Student: The target is ribonuclease P protein subunit p14, from jawed vertebrates. Where does our 91-residue minibinder sit on it?

Target sequence: MERIPASPATYERIVYKNPSEHHYLKVRLEFQERGIELTAAQFKQLVILALKDLFGEVGAALTLDVLTYEERTLSAILRICSSGLVKLWSSLTLLGSYQGKKCAFRVMQVSPFLLALSGNSRELVLD

Starting binder: SSGDSPADAEVDAAIARLARLLGVSPERVRRRAERLAREYGSMPWFERWVEEPPIDPLADVGRLIALFLAAGPERKARLLRRIRRVVRANQ

Here is the predicted structure of the unmutated complex.
Amino acid sequence: MERIPASPATYERIVYKNPSEHHYLKVRLEFQERGIELTAAQFKQLVILALKDLFGEVGAALTLDVLTYEERTLSAILRICSSGLVKLWSSLTLLGSYQGKKCAFRVMQVSPFLLALSGNSRELVLD
Amino acid sequence: SSGDSPADAEVDAAIARLARLLGVSPERVRRRAERLAREYGSMPWFERWVEEPPIDPLADVGRLIALFLAAGPERKARLLRRIRRVVRANQ
């Protein structure tokens, strides 16, 4: 008991001394209209627009990386600082259009560990 | 559409909870959910989302709120059960 007398948060957080710096999201974008193609740059622009729509310029300033992008499925693995995870996730969830075309994101997986997202390990990008 | 129904009160509670998590006003969350509802209200694909389990109940509740706002009476009942489950699971 005395081994945690200082700050309960400090000692209880020894297991947390190395908190994950980033979180990783595996996402898929779906359009109502078939045959929509986006480049990786356009896909990232859409994610940034989603953040800006909910959080304004503060959201647009979050550091976001698109680690992988599959054009055929409009699927990606995104990396964001852990403090921005809920902001990113909610922004994607509330996005409904891009350039006048109706669309929606599906967040397929979320993890502090990139390897946990592997449905295709050959495409993994190690942190 | 009534602000006095039990269903609306539960949706208001879900909005408030999401707003606290995000650090934004409940009004901003509601406006975004209403905007999404207008965009998806007549789309056939949103039924798939009604049937899908949420991956993270709290983060996905915003989409459930938008779908509830857009849905007709039958789908509203199904969506409300989903919203209730999400809210209760995170007590």

Tutor: It covers a helical surface, including target L54, F55, W89, T93 and L94, and a neighbouring strand running from K102 to R106. Every structure and outcome here is a computed prediction, with no measurement to confirm it. We compare each variant with the baseline, the best design so far.

Student: What is the expected affinity change for E to Q at position 52, D to L at position 56 and R to H at position 63?

Tutor: A decrease. In the baseline, binder E52 forms a salt bridge with target R106, D56 rests against target W89, and R63 lies on target T93 while hydrogen-bonding to the F105 backbone. The variant cannot be placed reliably on the target. Losing the charge pair and arginine's reach may matter, but no single mutation can be blamed.

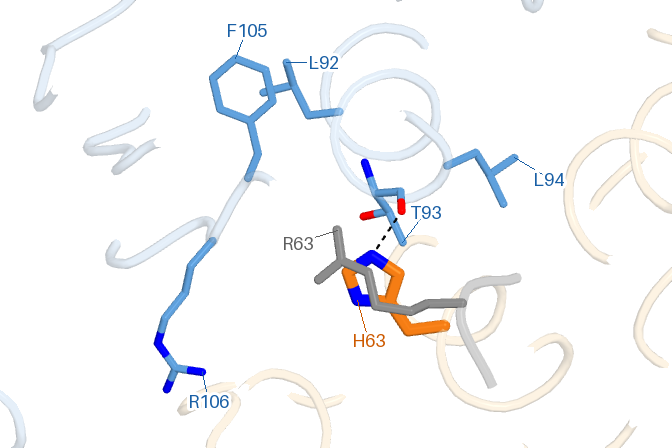
R to H at position 63 near target T93, F105 and R106, with the old side chain gray, the new one orange and target residues blue. Only one of the repeated predictions is pictured each time, with dashes for its possible hydrogen bonds; the discussion ignores those that don't recur across predictions.

Student: Is complex formation favoured or disfavoured by R to Y at position 63 alone?

Tutor: Disfavoured, in the prediction. No dependable bound arrangement emerges, so we cannot tell whether tyrosine takes over arginine's contacts with target T93 and F105 in this background.

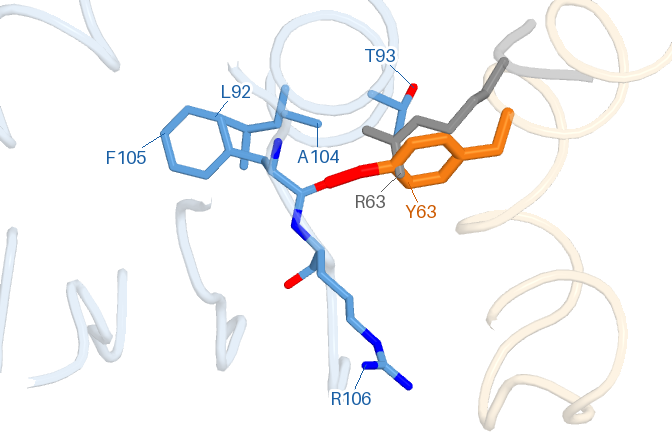
R to Y at position 63, beside target T93, F105 and R106.

Student: Is P to S at position 57 expected to be affinity-enhancing or affinity-reducing?

Tutor: Expected to be strongly enhancing, and it becomes the baseline. The proline, in a binder loop, has no lasting contact with the target, whereas serine sits against target W89. Binder D60 also meets that ring as D56 leaves it. Proline restricts the backbone, so replacing it plausibly lets the loop settle around the tryptophan.

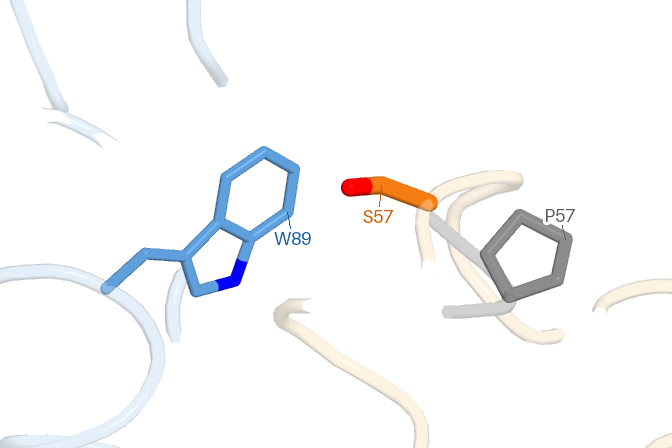
P to S at position 57, beside target W89.

Student: What happens to binding with W to F at position 49, P to Q at position 53 and R to Y at position 63?

Tutor: It likely goes up, and all three are carried forward. In the binder's third helix, F49 keeps tryptophan's contacts with target A104, F105 and R106 and adds E30. Binder Q53 brushes target R106, V107 and R122, where proline had no stable contact. Binder R63 only grazes the target in the baseline, while Y63 lies on target T93 and hydrogen-bonds to the F105 backbone. That same tyrosine fared worse earlier, so its effect may depend on the altered loop, or its companions may outweigh a cost.

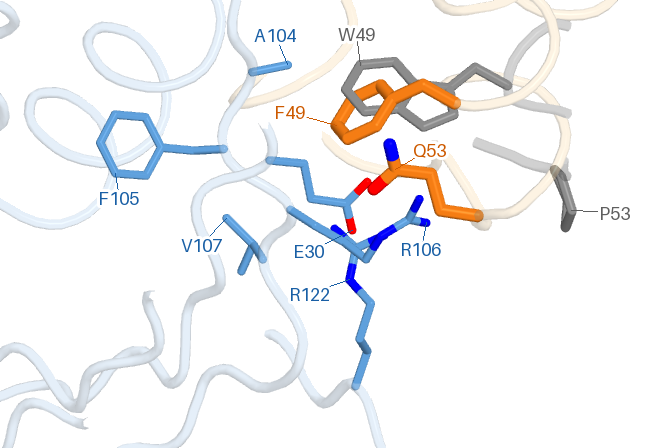
W to F at position 49 and P to Q at position 53, near target E30, A104, F105, R106 and V107.

Student: What affinity change is expected for F to Y at position 49?

Tutor: A decrease. Tyrosine hydrogen-bonds to the backbone of target F105 and R106, but gives up packing against E30 and A104. The new bonds perhaps fail to repay the lost fit and the cost of stripping water from the hydroxyl.

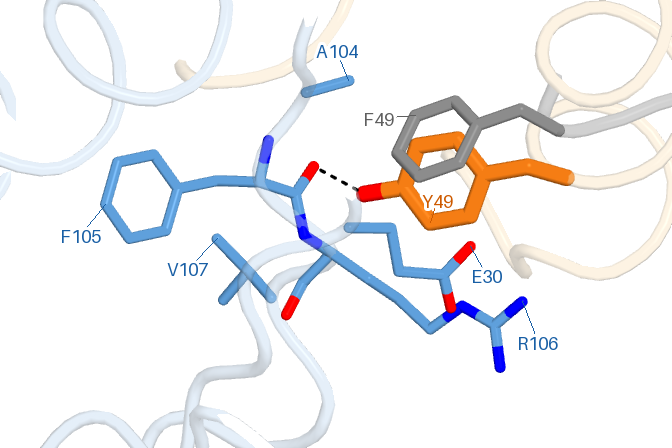
F to Y at position 49, near target E30, A104, F105 and R106.

Student: Is complex formation favoured or disfavoured by A to G at position 33, F to D at position 49 and A to L at position 59?

Tutor: Predicted to be heavily disfavoured. Aspartate removes the ring from the target strand and brings a negative charge near target E30. Glycine loses a faint contact with target L94 and may loosen the binder's second helix. Leucine retains alanine's contact with target W89 and backbone bond to T93, but not the bond to S90. Any of these could contribute.

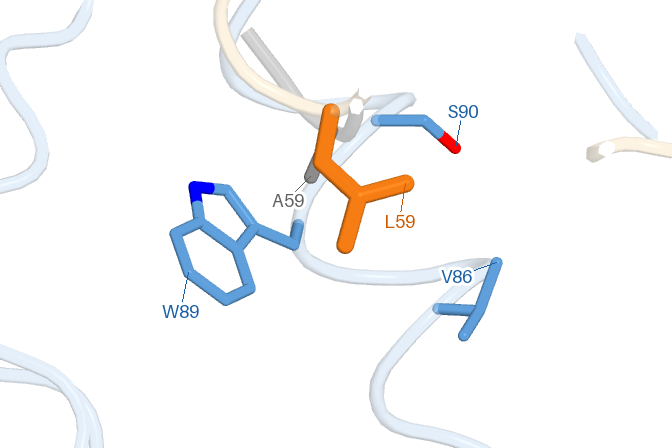
A to L at position 59, near target V86, W89 and S90.

Student: Should L to M at position 58 enhance or reduce affinity?

Tutor: It is expected to do neither, so the baseline stands. Either side chain only skims target S90, which suggests this loop position contributes little directly.

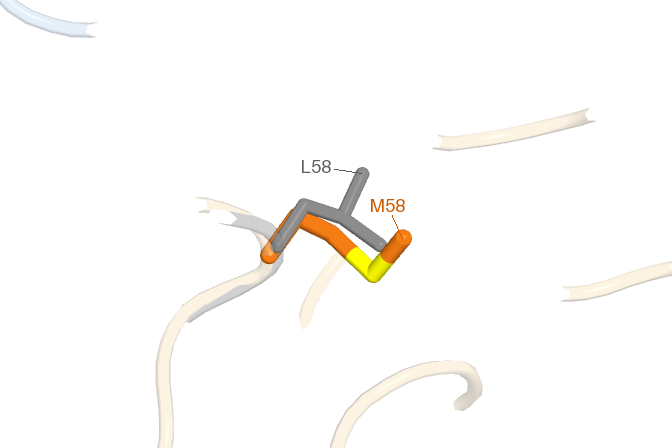
L to M at position 58, with no target residue close enough to draw.

Student: What happens to binding with L to F at position 36?

Tutor: It likely goes down. Leucine, in the binder's second helix, rests on target L94, and phenylalanine extends to L95 and G96 too. However, binder R35 loses its hydrogen bond to the target L94 backbone, and binder R32 shifts its bond there from target D53. The ring may be displacing its neighbours.

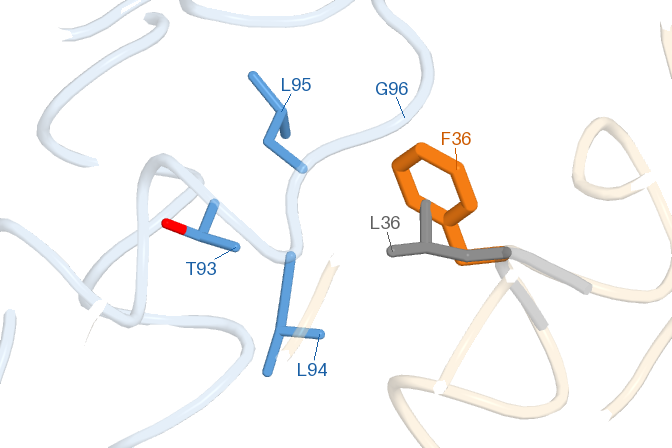
L to F at position 36, near target L94, L95 and G96.

Student: What is the expected affinity change for L to F at position 22?

Tutor: A large decrease. From the binder's first helix, leucine nestles among target F55, V86, K87 and S90. Phenylalanine loses K87, and binder A59 loses its backbone bond to target S90. A rigid ring probably fits this spot poorly, though the modest contact changes do not fully explain so large a drop.

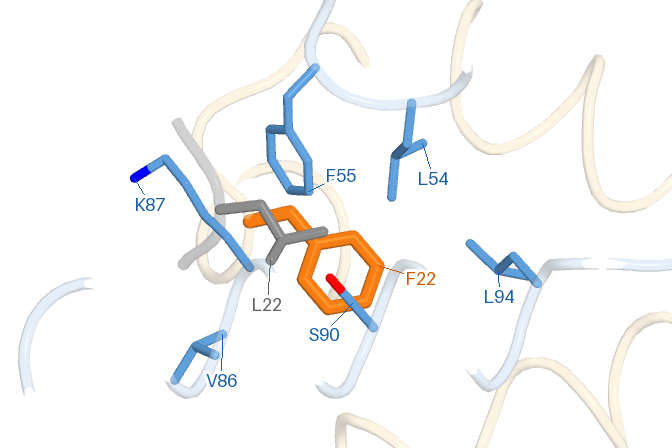
L to F at position 22, among target F55, V86, K87 and S90.

Student: Is the complex favoured or disfavoured by L to F at position 18, L to D at position 21 and L to E at position 36?

Tutor: Strongly disfavoured, as modelled. Binder F18 turns a light touch on target S90 into packing against S90 and L94. But D21 abandons leucine's contact with target V86, and E36 trades target L94 for a hydrogen bond to the G96 backbone and a salt bridge with K102. Putting charges where leucines covered nonpolar surface may cost more than those gains, although the effects cannot be separated.

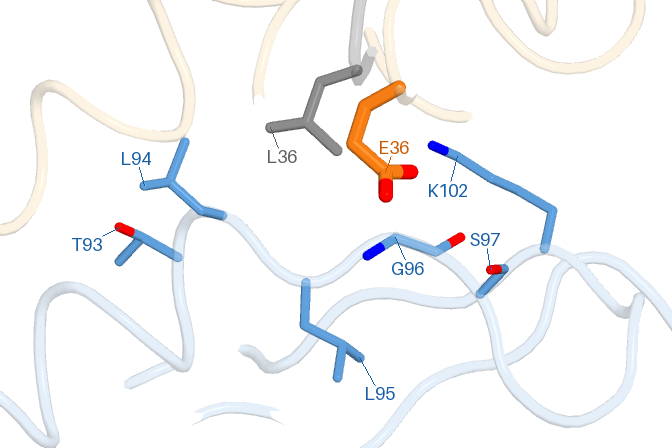
L to E at position 36, near target L94, G96 and K102.

Student: Is Y to V at position 63 expected to enhance or reduce affinity?

Tutor: Expected to reduce it. Valine, in the binder's fourth helix, only just reaches target T93 and L94. Tyrosine's packing on T93 and its hydrogen bond to the target F105 backbone disappear, suggesting that length and a polar tip are useful here.

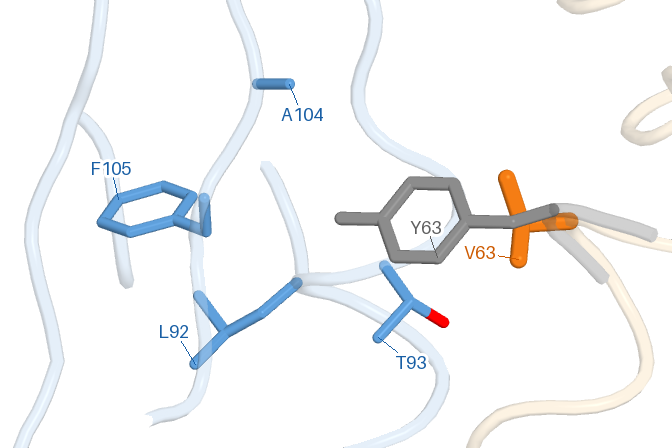
Y to V at position 63, near target T93 and F105.

Student: What happens to binding with R to K at position 28, F to N at position 49 and E to R at position 52?

Tutor: It likely goes down. Lysine preserves arginine's packing and backbone hydrogen bond at target L54. Asparagine, though, keeps only glancing contact with target E30 and R106, and reversing the charge at binder position 52 removes the salt bridge to target R106. Those two are the likelier causes, but neither is isolated.

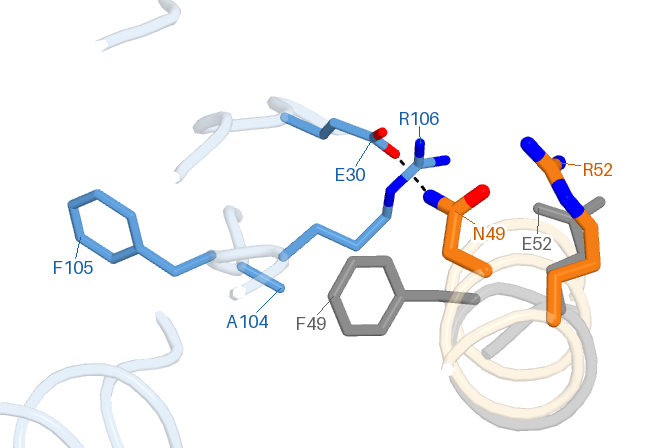
F to N at position 49 and E to R at position 52, near target E30, A104, F105 and R106.

Student: What affinity change is expected for G to Q at position 62?

Tutor: A large decrease. This glycine in the binder's fourth helix lightly meets target T93 and L94, and the variant has no trustworthy placement. There is probably no room for glutamine where the two proteins approach so closely.

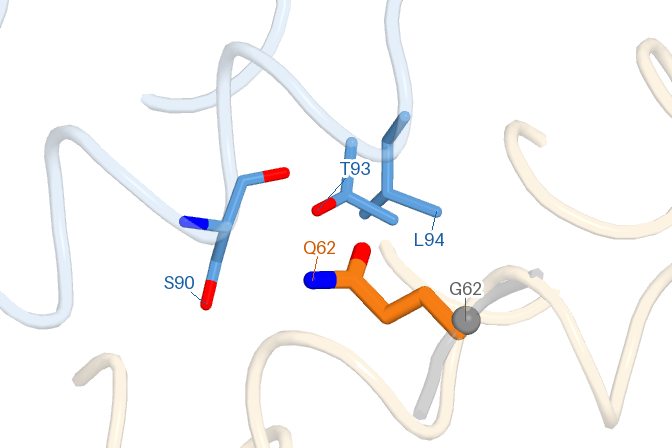
G to Q at position 62, laid onto the baseline's pose near target S90, T93 and L94.

Student: Is complex formation favoured or disfavoured by Y to F at position 40, W to Y at position 45 and Y to L at position 63?

Tutor: Neither; predicted formation is about the same, and the baseline stays. Lacking the hydroxyl, binder F40 loses the bonds to the target G96 and C103 backbone, and instead meets A104 and Q32. Binder Y45 keeps target Q32, leaves F31 and C103, and hydrogen-bonds to E30. Binder L63 scarcely reaches target T93 and loses the F105 bond. Meanwhile binder E39 gains hydrogen bonds to target G96 and S97, so gains may offset losses.

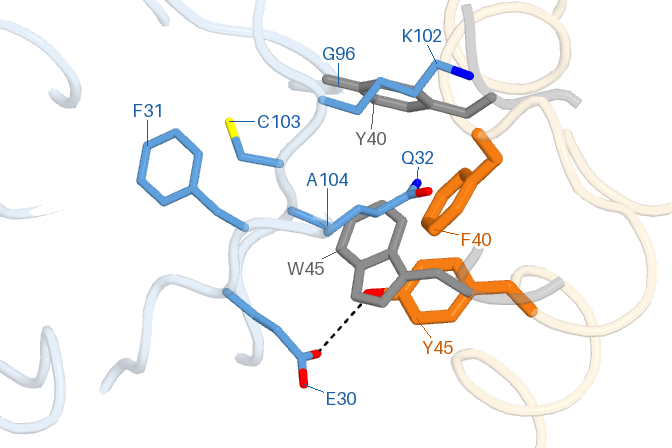
Y to F at position 40 and W to Y at position 45, near target E30, Q32, G96, C103 and A104.

Student: Is Y to W at position 40 expected to be enhancing or reducing?

Tutor: Expected to be neither, so it is not kept. Tryptophan preserves the hydrogen bonds to the target G96 and C103 backbone. It gains target Q32 while binder W45 loses it, so the extra bulk seems mainly to redistribute contact.

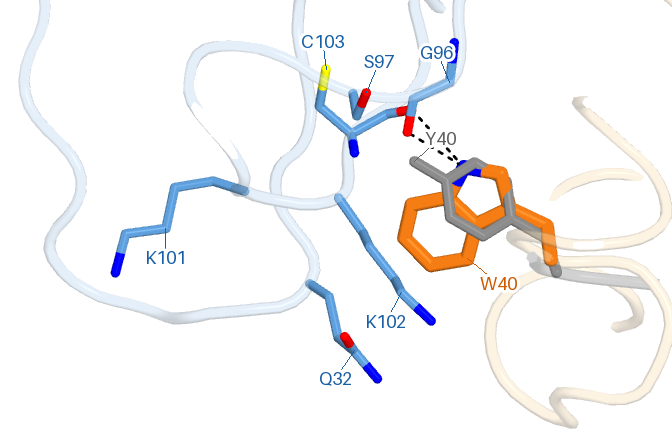
Y to W at position 40, near target Q32, G96, K102 and C103.

Student: What happens to binding with Y to N at position 40?

Tutor: It likely goes up, making this the baseline. Asparagine sheds the ring's packing on target G96 and K102 yet still hydrogen-bonds to the G96 and C103 backbone. Binder E39 now lies against target G96 and bonds to S97. A compact amide may satisfy the same backbone groups while letting its neighbour move closer.

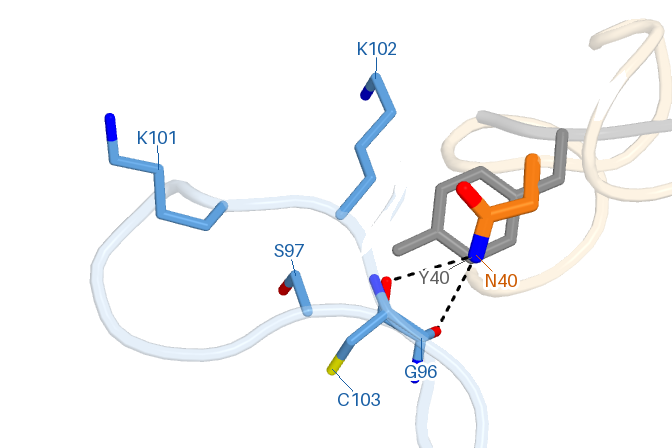
Y to N at position 40, near target G96, S97, K102 and C103.

Student: What is the expected affinity change for L to I at position 18?

Tutor: None to speak of, so leucine stays. It only grazes target S90 from the binder's first helix, and isoleucine makes no persistent contact, so there is apparently little to lose.

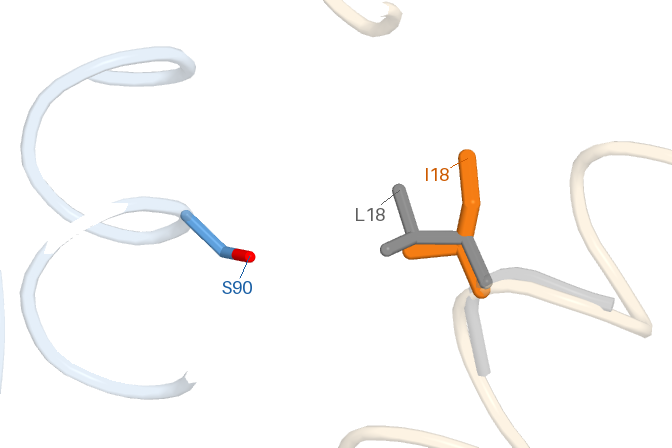
L to I at position 18, near target S90.

Student: Which design comes out best overall?

Tutor: The one carrying Y to N at position 40, W to F at position 49, P to Q at position 53, P to S at position 57 and R to Y at position 63. It is predicted to bind far better than the start, with a confidently modelled interface.

Its sequence: SSGDSPADAEVDAAIARLARLLGVSPERVRRRAERLARENGSMPWFERFVEEQPIDSLADVGYLIALFLAAGPERKARLLRRIRRVVRANQ

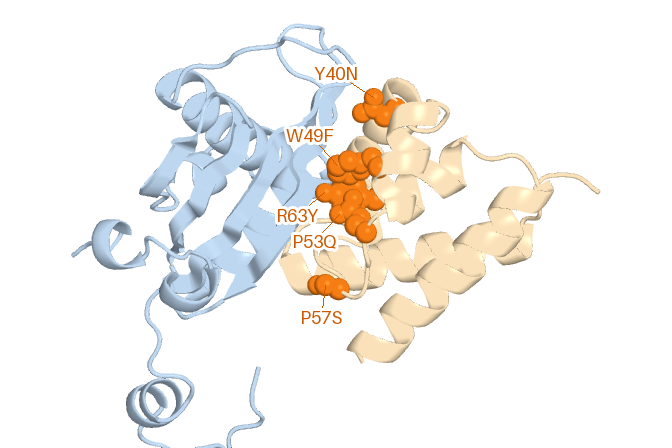
The whole final complex, with the target pale blue, the binder pale orange and side chains that differ from the start as orange spheres.

Student: So what does this target want from a binder?

Tutor: On the helical surface, the predictions favour leucines at binder positions 21, 22 and 36, covering target V86, F55 and L94, with binder R28, R32 and R35 engaging target D53 and L54. They favour serine at binder position 57 against target W89, glycine at 62 and, in this background, tyrosine at 63 reaching the target F105 backbone.

Along the strand, they favour a small hydrogen-bonding side chain at binder position 40, an aromatic at 45, phenylalanine at 49 and an acid at 52 facing target R106. Binder positions 18 and 58 tolerate conservative swaps.

They argue against proline at binder position 57, phenylalanine at 22 or 36, bulk at 62, valine at 63 and a hydroxyl on the ring at 49. Less certainly, since the mutations come in groups, they also disfavour acids at 21 and 36 and small polar residues at 49.